A surface that mixes opposite charges with greasy patches poses a chemical problem: an antibody must bury the nonpolar parts while finding partners for the polar groups it takes out of water. Here that surface belongs to a putative toxin-antitoxin system antitoxin component (TIGR02293 family) from Halomonas. All structures and binding outcomes below are computed, not measured.

Target sequence: MTPQQKQPHPDKNGPSHPEGKISNADADKIWESAIELFGGNEALARDWMNTEAMALDWRKPIDVMVDDPTAVMDLITRVAYGVYT

Starting antibody Fv: VH: DVQLQESGPSLVKPSQTLSLTCSVTGDSITNDFWSWIRKFPGNRLEYMGFVSYNGKTVYNPSLKSRISITRDTSKNQYYLDLNSVTTEDTATYYCANNPGTYWGQGTLVTVSA VL: DIVLTQSPATLSVTPGNSVSLSCRASQSISENLHWYQQKSHESPRLLIKYADFLESGIPSRFSGSGSGTDFTLSINSVETEDFGMYFCQQVRSPSNTFGGGTKLEIK

A model of the two together, with the target as the first chain:
Amino acid sequence: MTPQQKQPHPDKNGPSHPEGKISNADADKIWESAIELFGGNEALARDWMNTEAMALDWRKPIDVMVDDPTAVMDLITRVAYGVYT
Amino acid sequence: DVQLQESGPSLVKPSQTLSLTCSVTGDSITNDFWSWIRKFPGNRLEYMGFVSYNGKTVYNPSLKSRISITRDTSKNQYYLDLNSVTTEDTATYYCANNPGTYWGQGTLVTVSA
Amino acid sequence: DIVLTQSPATLSVTPGNSVSLSCRASQSISENLHWYQQKSHESPRLLIKYADFLESGIPSRFSGSGSGTDFTLSINSVETEDFGMYFCQQVRSPSNTFGGGTKLEIK
Repeated sequence: MTPQQKQPHPDKNGPSHPEGKISNADADKIWESAIELFGGNEALARDWMNTEAMALDWRKPIDVMVDDPTAVMDLITRVAYGVYT
Repeated sequence: DVQLQESGPSLVKPSQTLSLTCSVTGDSITNDFWSWIRKFPGNRLEYMGFVSYNGKTVYNPSLKSRISITRDTSKNQYYLDLNSVTTEDTATYYCANNPGTYWGQGTLVTVSA
Repeated sequence: DIVLTQSPATLSVTPGNSVSLSCRASQSISENLHWYQQKSHESPRLLIKYADFLESGIPSRFSGSGSGTDFTLSINSVETEDFGMYFCQQVRSPSNTFGGGTKLEIK
């Protein structure tokens, strides 16, 4: 489960982001929340964000946050309560 | 369209157990997280706890010794049991999902001798 | 336990004016804050999730901001249907608490 490297936050207002739909502020919020979930461990948060989650219909959190960011925030909050771990 | 409805007694004597039912229609209770919240006289809200889609519970620590939240998936209902009530437990009790996009109408429960 | 302090307790406003309602947490909750409205004789209504995500169906005159300990609900050009109670809720595990509420009333 440990991520191998840190991913940069996407630029959702520019053409460099593949989906182009999420603002940088929203993406930063979600990444900050995921990092906090793992006690500041960015590598673990990256691995989690890139792993298919049953609660997201087996989609990756990083893909879901582009079109449904609060679904990812809901999942992070619920994991923090210890419901999915 | 999801709807929630609280039911149970409106009057409970001190030291007894307050028991309420939330009936959910329009969705299965296995698809969400289900909360109990109460509003005291003076408009203060207290989050009491929730039961998750898989039956795991999380309770407000101030109530942890007295509260039980359970469910019956075959009836699509979940329940509140609050033991050893006092007059300080007089409140309007709400059921809601979490985050609270759906709420019941609320039911006033008075604890009085 | 995390305490949420809402201020002011009562806020009087003339319709058409804008207001800001404050919620302060006793320790950092990051962005884990929701805002609700409760009008007389109604159940609470979710307005804002995670500090600044406007819930579907809520008018755009409502907005939220803040992170950490200091949070604000803003209502631009208050309408008569906006009067009532406003509550913040924090959802940072293991705690889940409500603020004491702000009553928004006609001036």

Numbering runs sequentially along each chain, without an antibody numbering scheme. Antibody residues are marked heavy or light, and all others belong to the target. The light chain meets helical residues including D26, K29, E36, T70 and D74, the heavy chain reaches R78 and the loop residues V83 and Y84, and both touch Y81. Each design is made from, and compared with, the best so far, called the parent.

The first design combines heavy F50I, heavy N54V and light Y50E, and the modelled interaction gets much weaker. In the parent, heavy F50 in CDR-H2 rests against Y81 and V83, while heavy N54 only grazes V83. Light Y50 in CDR-L2 lies across T70, M73 and D74 and hydrogen bonds to D74. Glutamate there would replace that ring with a negative charge beside an aspartate, a plausible cause, although the variant has no reliable pose to inspect.

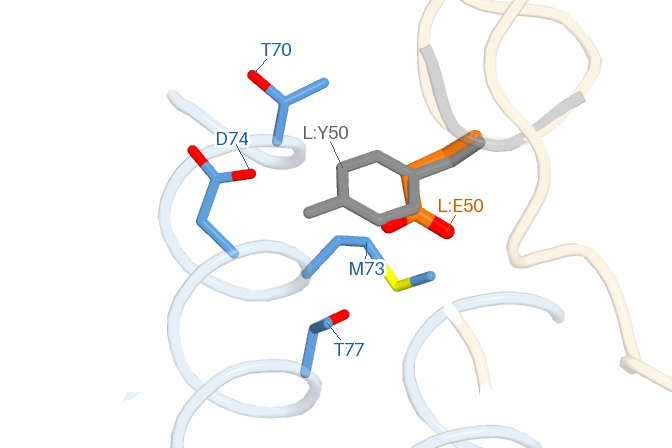
Light Y50E laid onto the parent's pose near T70, M73, D74 and T77, with the old side chain gray, the new one orange and target residues blue. Each close-up shows one of several predicted models, with close polar atoms joined by dashes; the text counts only contacts that most of the models share.

Heavy F33W, S52K and P99S together make a far poorer predicted binder, with no dependable placement on the target. The parent's heavy F33 in CDR-H1 contacts R78, V83 and Y84, heavy S52 skims V83, and heavy P99 in CDR-H3 sits against D74. Losing proline may loosen that loop, but the three effects cannot be separated.

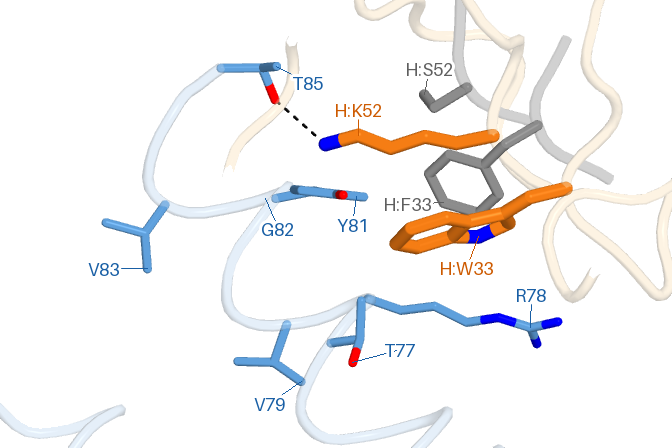
Heavy F33W and S52K with target residues including R78, Y81 and V83.

With light F53L alone, the modelled interface deteriorates sharply. The CDR-L2 phenylalanine covers D26, K29, P69 and T70, bridging two stretches of the target. Leucine is also hydrophobic, yet the complex no longer settles into a clear arrangement, suggesting that the broad, flat ring matters.

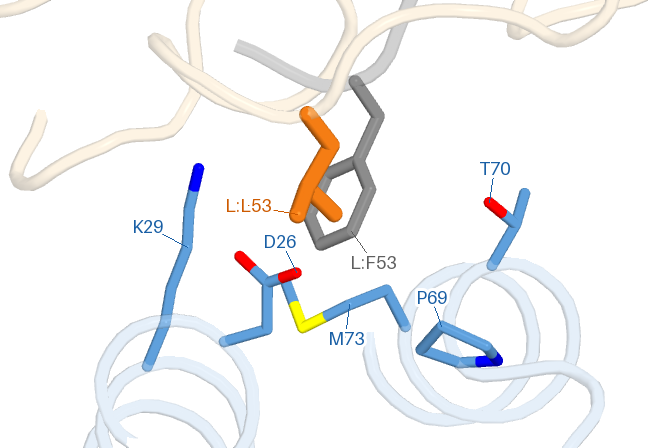
Light F53L with target D26, K29, P69, T70 and M73.

Pairing light E31W with light Y50V greatly weakens the modelled interaction. Light E31 in CDR-L1 leans on K29 but lies near the like-charged target E32. Tryptophan removes that charge and adds bulk, while valine probably cannot span the patch that tyrosine covers. Either could account for the uncertain pose.

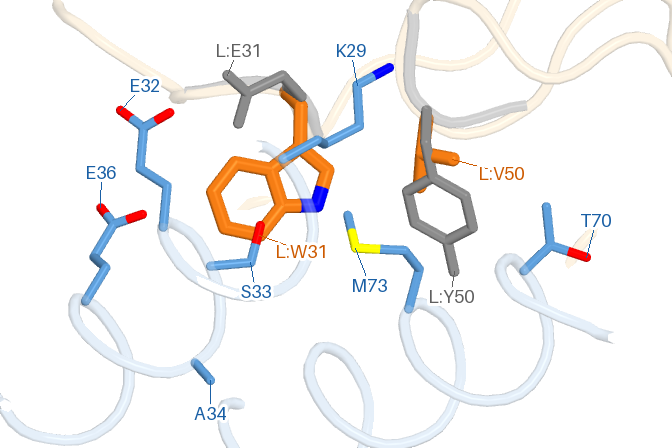
Light Y50V and E31W laid onto the parent's pose, with target residues including K29, E32, T70 and M73.

Heavy F33K with light S93Y and P94L gives a much poorer predicted binder that cannot be placed reliably. In CDR-L3, the small light S93 hydrogen bonds to the A80 backbone and nestles against A80 and Y81, which light P94 brushes. Larger residues may crowd this spot, and lysine at heavy 33 would bring a positive charge toward R78.

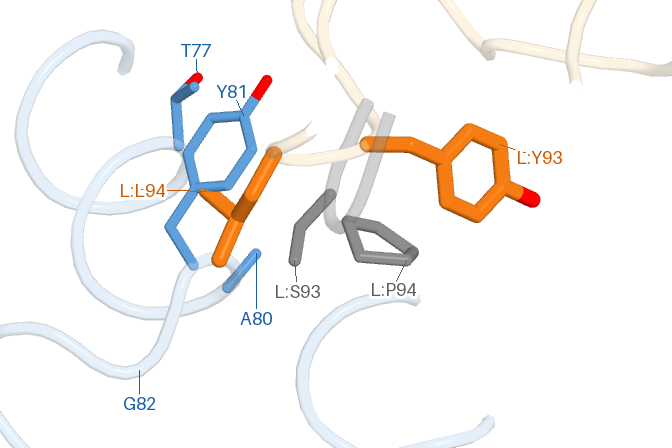
Light S93Y and P94L laid onto the parent's pose near T77, A80, Y81 and G82.

Next come heavy F33Y and light Y50F, and the modelled interface deteriorates badly, leaving the binding geometry unresolved. One ring gains a hydroxyl beside R78, V83 and Y84, and the other loses one beside D74. Even conservative substitutions can matter: phenylalanine has no side-chain hydrogen bond to offer the aspartate, though this pair does not isolate that effect.

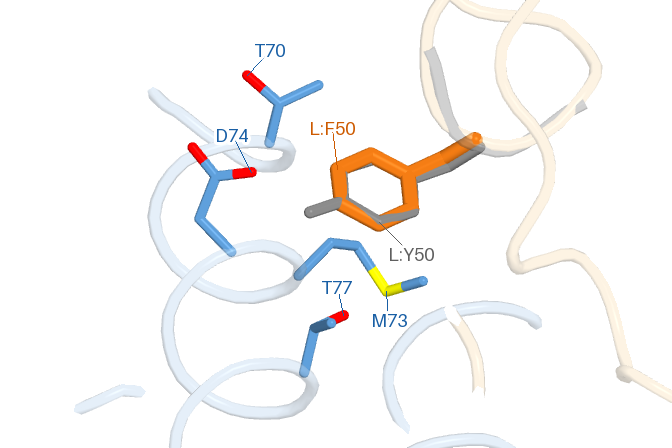
Light Y50F laid onto the parent's pose near T70, M73, D74 and T77.

When CDR-H2 receives heavy S52Y, Y53V and N54I, the modelled interaction becomes far weaker. Two small polar residues at the edge of V83 turn bulkier and greasier, and the ring touching Y84 disappears. Crowding and lost aromatic contact are both possible, but no trustworthy pose distinguishes them.

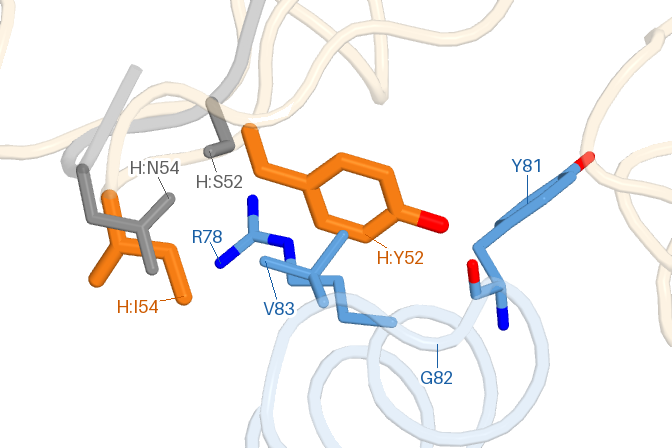
Heavy N54I and S52Y laid onto the parent's pose near R78, Y81, G82 and V83.

Light N96Q, in CDR-L3, yields a much better predicted binder. Glutamine keeps the hydrogen bond to Y81 with a side chain one methylene longer. Elsewhere, light Y50 gains hydrogen bonds to T77 and the M73 backbone, so the extra reach may let the light chain seat itself more favorably. This design becomes the parent.

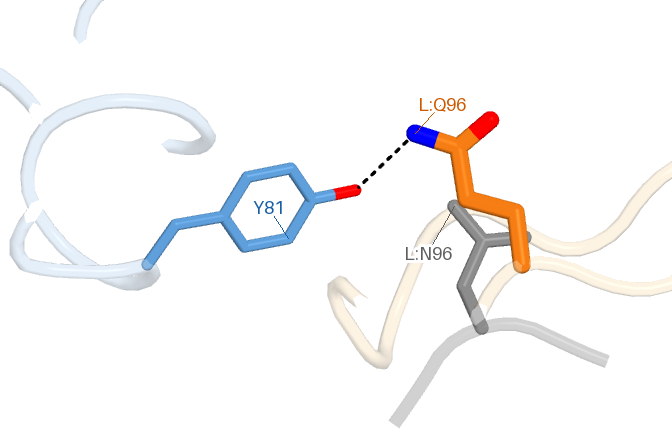
Light N96Q with target Y81.

Under heavy F50M, Y53G and K56F, all in CDR-H2, the modelled interface deteriorates greatly. Methionine keeps contact with Y81 but not V83. Glycine gives up the tyrosine's contact with Y84 and its hydrogen bonds to T85. Phenylalanine still touches V83 but lacks the lysine's hydrogen bond to the G82 backbone, and light Y50 loses its bond to the M73 backbone. These losses probably add up.

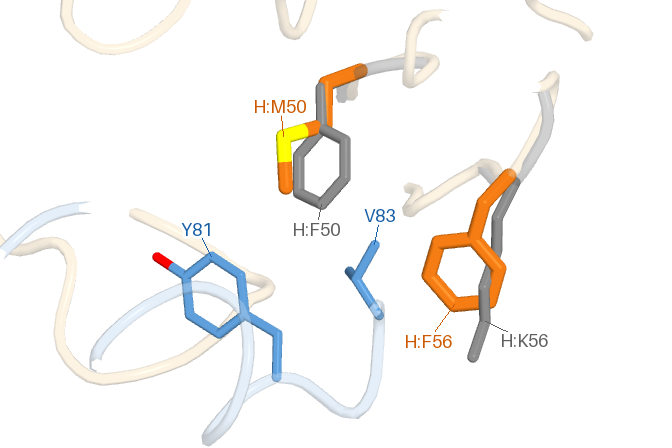
Heavy K56F and F50M near Y81 and V83, with the parent laid onto the new pose.

With heavy T101E and light D52N, the modelled interaction gets stronger. In CDR-L2, asparagine trades a salt bridge with K29 for hydrogen bonds to both D26 and K29. A neutral amide can donate and accept, which suits neighbors of opposite charge. Heavy 101 in CDR-H3 goes from no lasting contact to a negative charge near D74, which looks unhelpful. The amide is therefore the likelier contributor, but neither is tested alone, and both are carried forward.

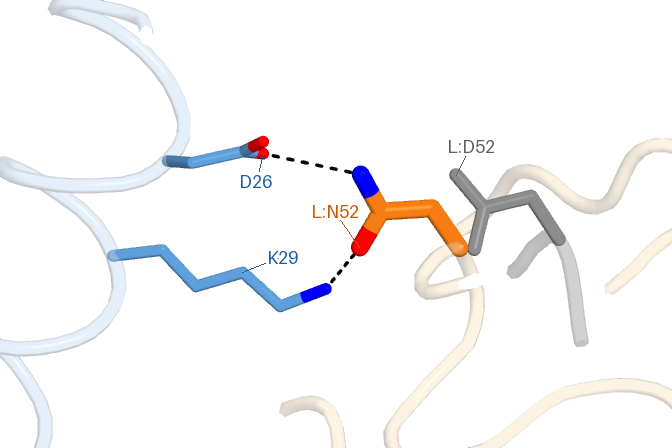
Light D52N with target D26 and K29.

Light E55Q leaves the modelled interface essentially unchanged. Neither side chain at this CDR-L2 position holds a contact with the target, so the charge seems to matter little here. The parent stays.

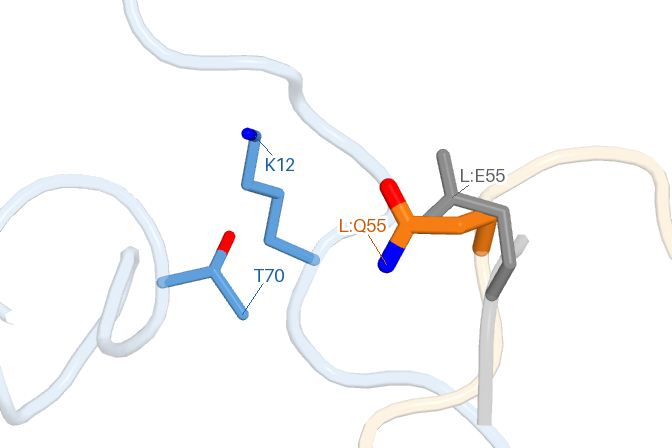
Light E55Q with target K12 and T70.

A design carrying heavy P99M and light N32F is a far poorer predicted binder, without a credible pose. Methionine replaces the compact, rigid ring against D74, and phenylalanine enlarges a CDR-L1 residue that only just reaches T77. Such a faint contact need not mean there is room to fill.

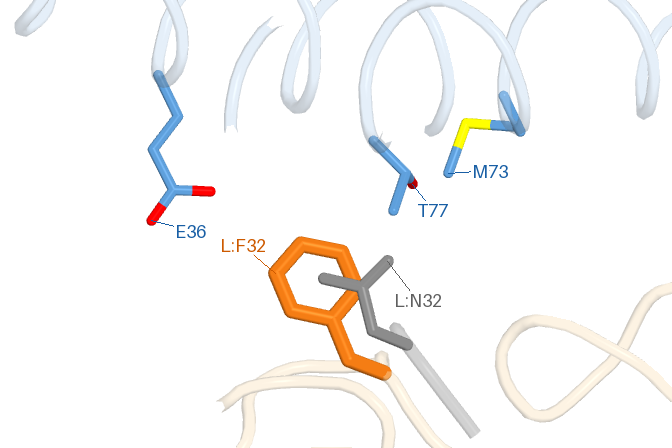
Light N32F laid onto the parent's pose near E36, M73 and T77.

Light N32Q, Y50L and R92N make the modelled interaction much weaker, and the docking becomes uncertain. Besides lengthening the residue near T77, they remove the tyrosine hydroxyl close to D74 and T77 and the charge that lets light R92 in CDR-L3 form a salt bridge with E36. Either loss could be costly.

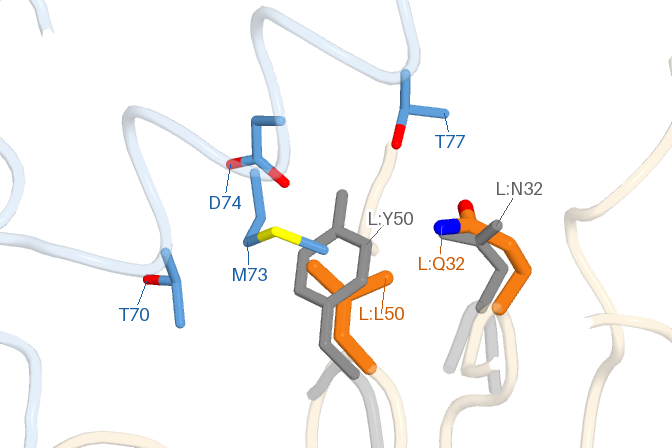
Light Y50L and N32Q laid onto the parent's pose near T70, M73, D74 and T77.

For heavy F33W with P99M, the modelled interface deteriorates severely. In this parent, heavy F33 contacts only R78 and heavy P99 still meets D74, while the variant has no well-defined pose. Each design that replaces this proline has fared badly, which casts suspicion on its loss, though it never changes alone.

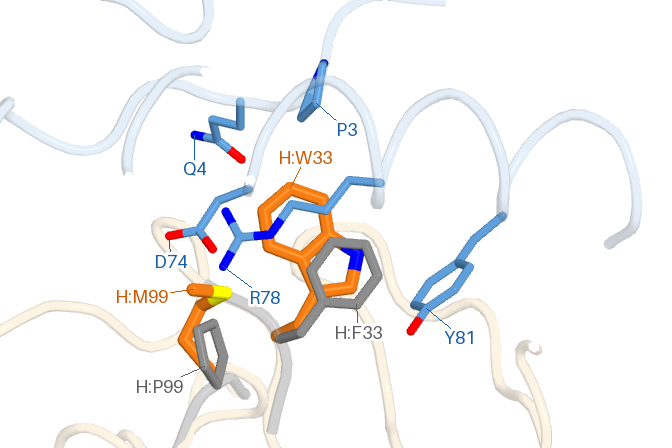
Heavy F33W and P99M laid onto the parent's pose, with target residues including D74, R78 and Y81.

Heavy T30L, in CDR-H1, is a poorer predicted binder. Neither threonine nor leucine stays in touch with the target. Heavy N54 gains a hydrogen bond to the V83 backbone, but light Y50 and F53 both lose contact with K29. The effect appears indirect, and the contacts do not reveal how it travels.

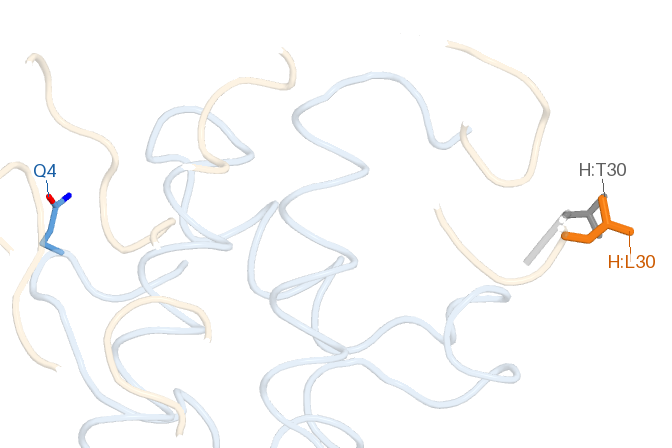
Heavy T30L with target Q4.

The modelled interaction weakens greatly with heavy N54V, light Y50I and light P94V, and no convincing complex forms. Heavy N54 has no regular contact to lose, whereas light P94 now rests against Y81. Isoleucine, like every other replacement tried at light 50, lacks tyrosine's combination of ring and hydroxyl, which may be the common problem.

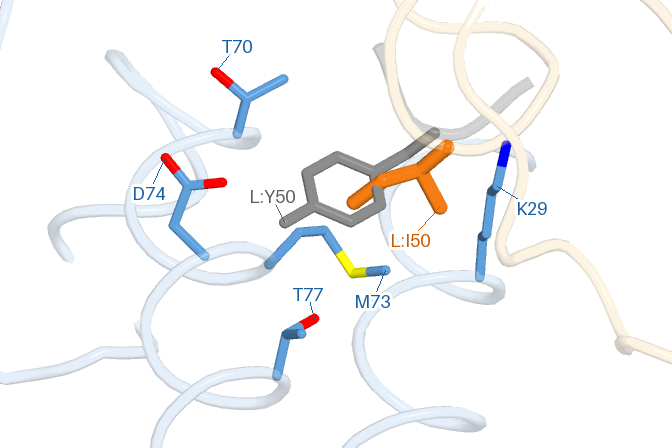
Light Y50I laid onto the parent's pose near K29, T70, M73, D74 and T77.

Heavy F33W returns alongside light E31S and E55Q, and the modelled interface improves. The larger indole reaches Y81 and V83 as well as R78. Serine gives up most of the contact with K29 but removes the negative charge near target E32, and glutamine just brushes T70. Wider aromatic contact and less repulsion may both help. Tryptophan is evidently tolerated here, pointing to its companion substitutions in the earlier designs, both of which lacked heavy P99. All three substitutions join the parent.

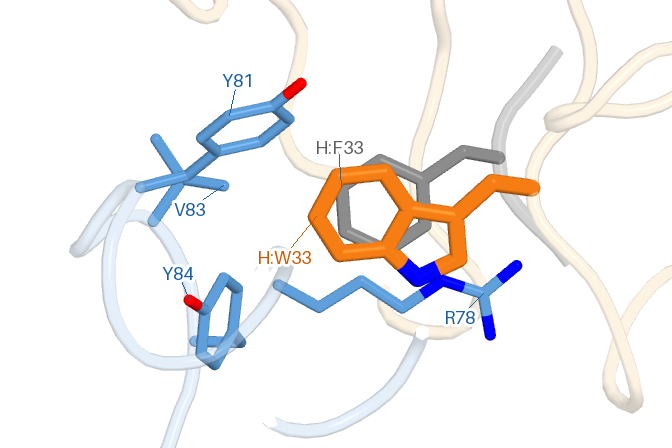
Heavy F33W with target R78, Y81, V83 and Y84.

Adding heavy N54Y and light S30Y produces a poorer predicted binder. Both original residues are marginal, grazing V83 and E36 respectively. The heavy tyrosine now touches Y84 and hydrogen bonds to the T85 backbone, while the light one, in CDR-L1, lies against E36. These added contacts do not explain the decline, and the parent is retained.

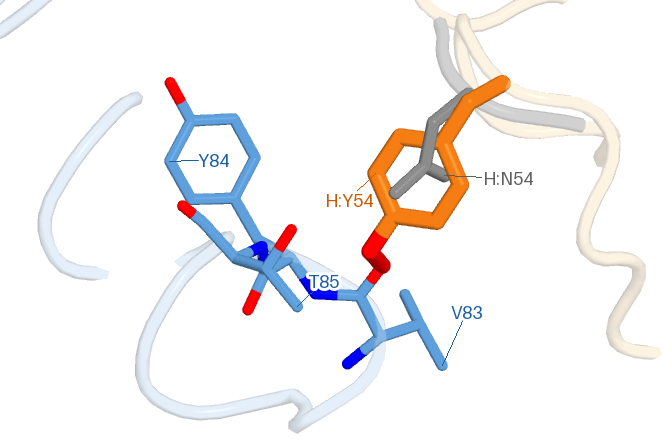
Heavy N54Y with target V83, Y84 and T85.

The best design overall carries heavy F33W and T101E with light E31S, D52N, E55Q and N96Q. It is a far better predicted binder than the start, and its interface is modelled with confidence.

Final sequence: VH: DVQLQESGPSLVKPSQTLSLTCSVTGDSITNDWWSWIRKFPGNRLEYMGFVSYNGKTVYNPSLKSRISITRDTSKNQYYLDLNSVTTEDTATYYCANNPGEYWGQGTLVTVSA VL: DIVLTQSPATLSVTPGNSVSLSCRASQSISSNLHWYQQKSHESPRLLIKYANFLQSGIPSRFSGSGSGTDFTLSINSVETEDFGMYFCQQVRSPSQTFGGGTKLEIK

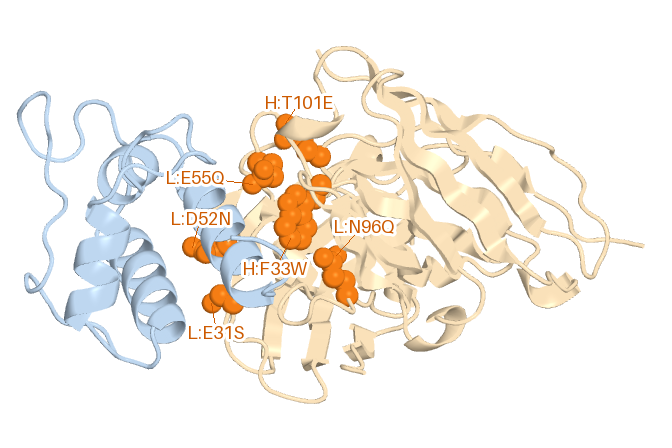
The whole final complex, with the target pale blue, the antibody pale orange and side chains that differ from the start as orange spheres.

Against this target, the predictions favor two aromatic anchors in CDR-L2: phenylalanine at light 53 over D26, K29, P69 and T70, and tyrosine at light 50 covering T70, M73 and D74 while hydrogen bonding to D74 and T77. Around Y81, they favor glutamine at light 96, with light P94, heavy F50 and a large ring at heavy 33 that also reaches R78 and V83. Single substitutions support light 53 and 96 directly, while the other preferences are inferred from combinations and contacts.

The best model keeps salt bridges from light K49 to D74, light R92 to E36 and heavy D32 to R78, and retains heavy P99 against D74. Where target charges are mixed, around D26, K29 and E32, neutral polar residues at light 52 and 31 appear suitable. The predictions argue against replacing the anchor rings or the CDR-H3 proline, stripping CDR-H2 of its contacts with the target's tail, and adding bulk at the rim merely to touch more surface.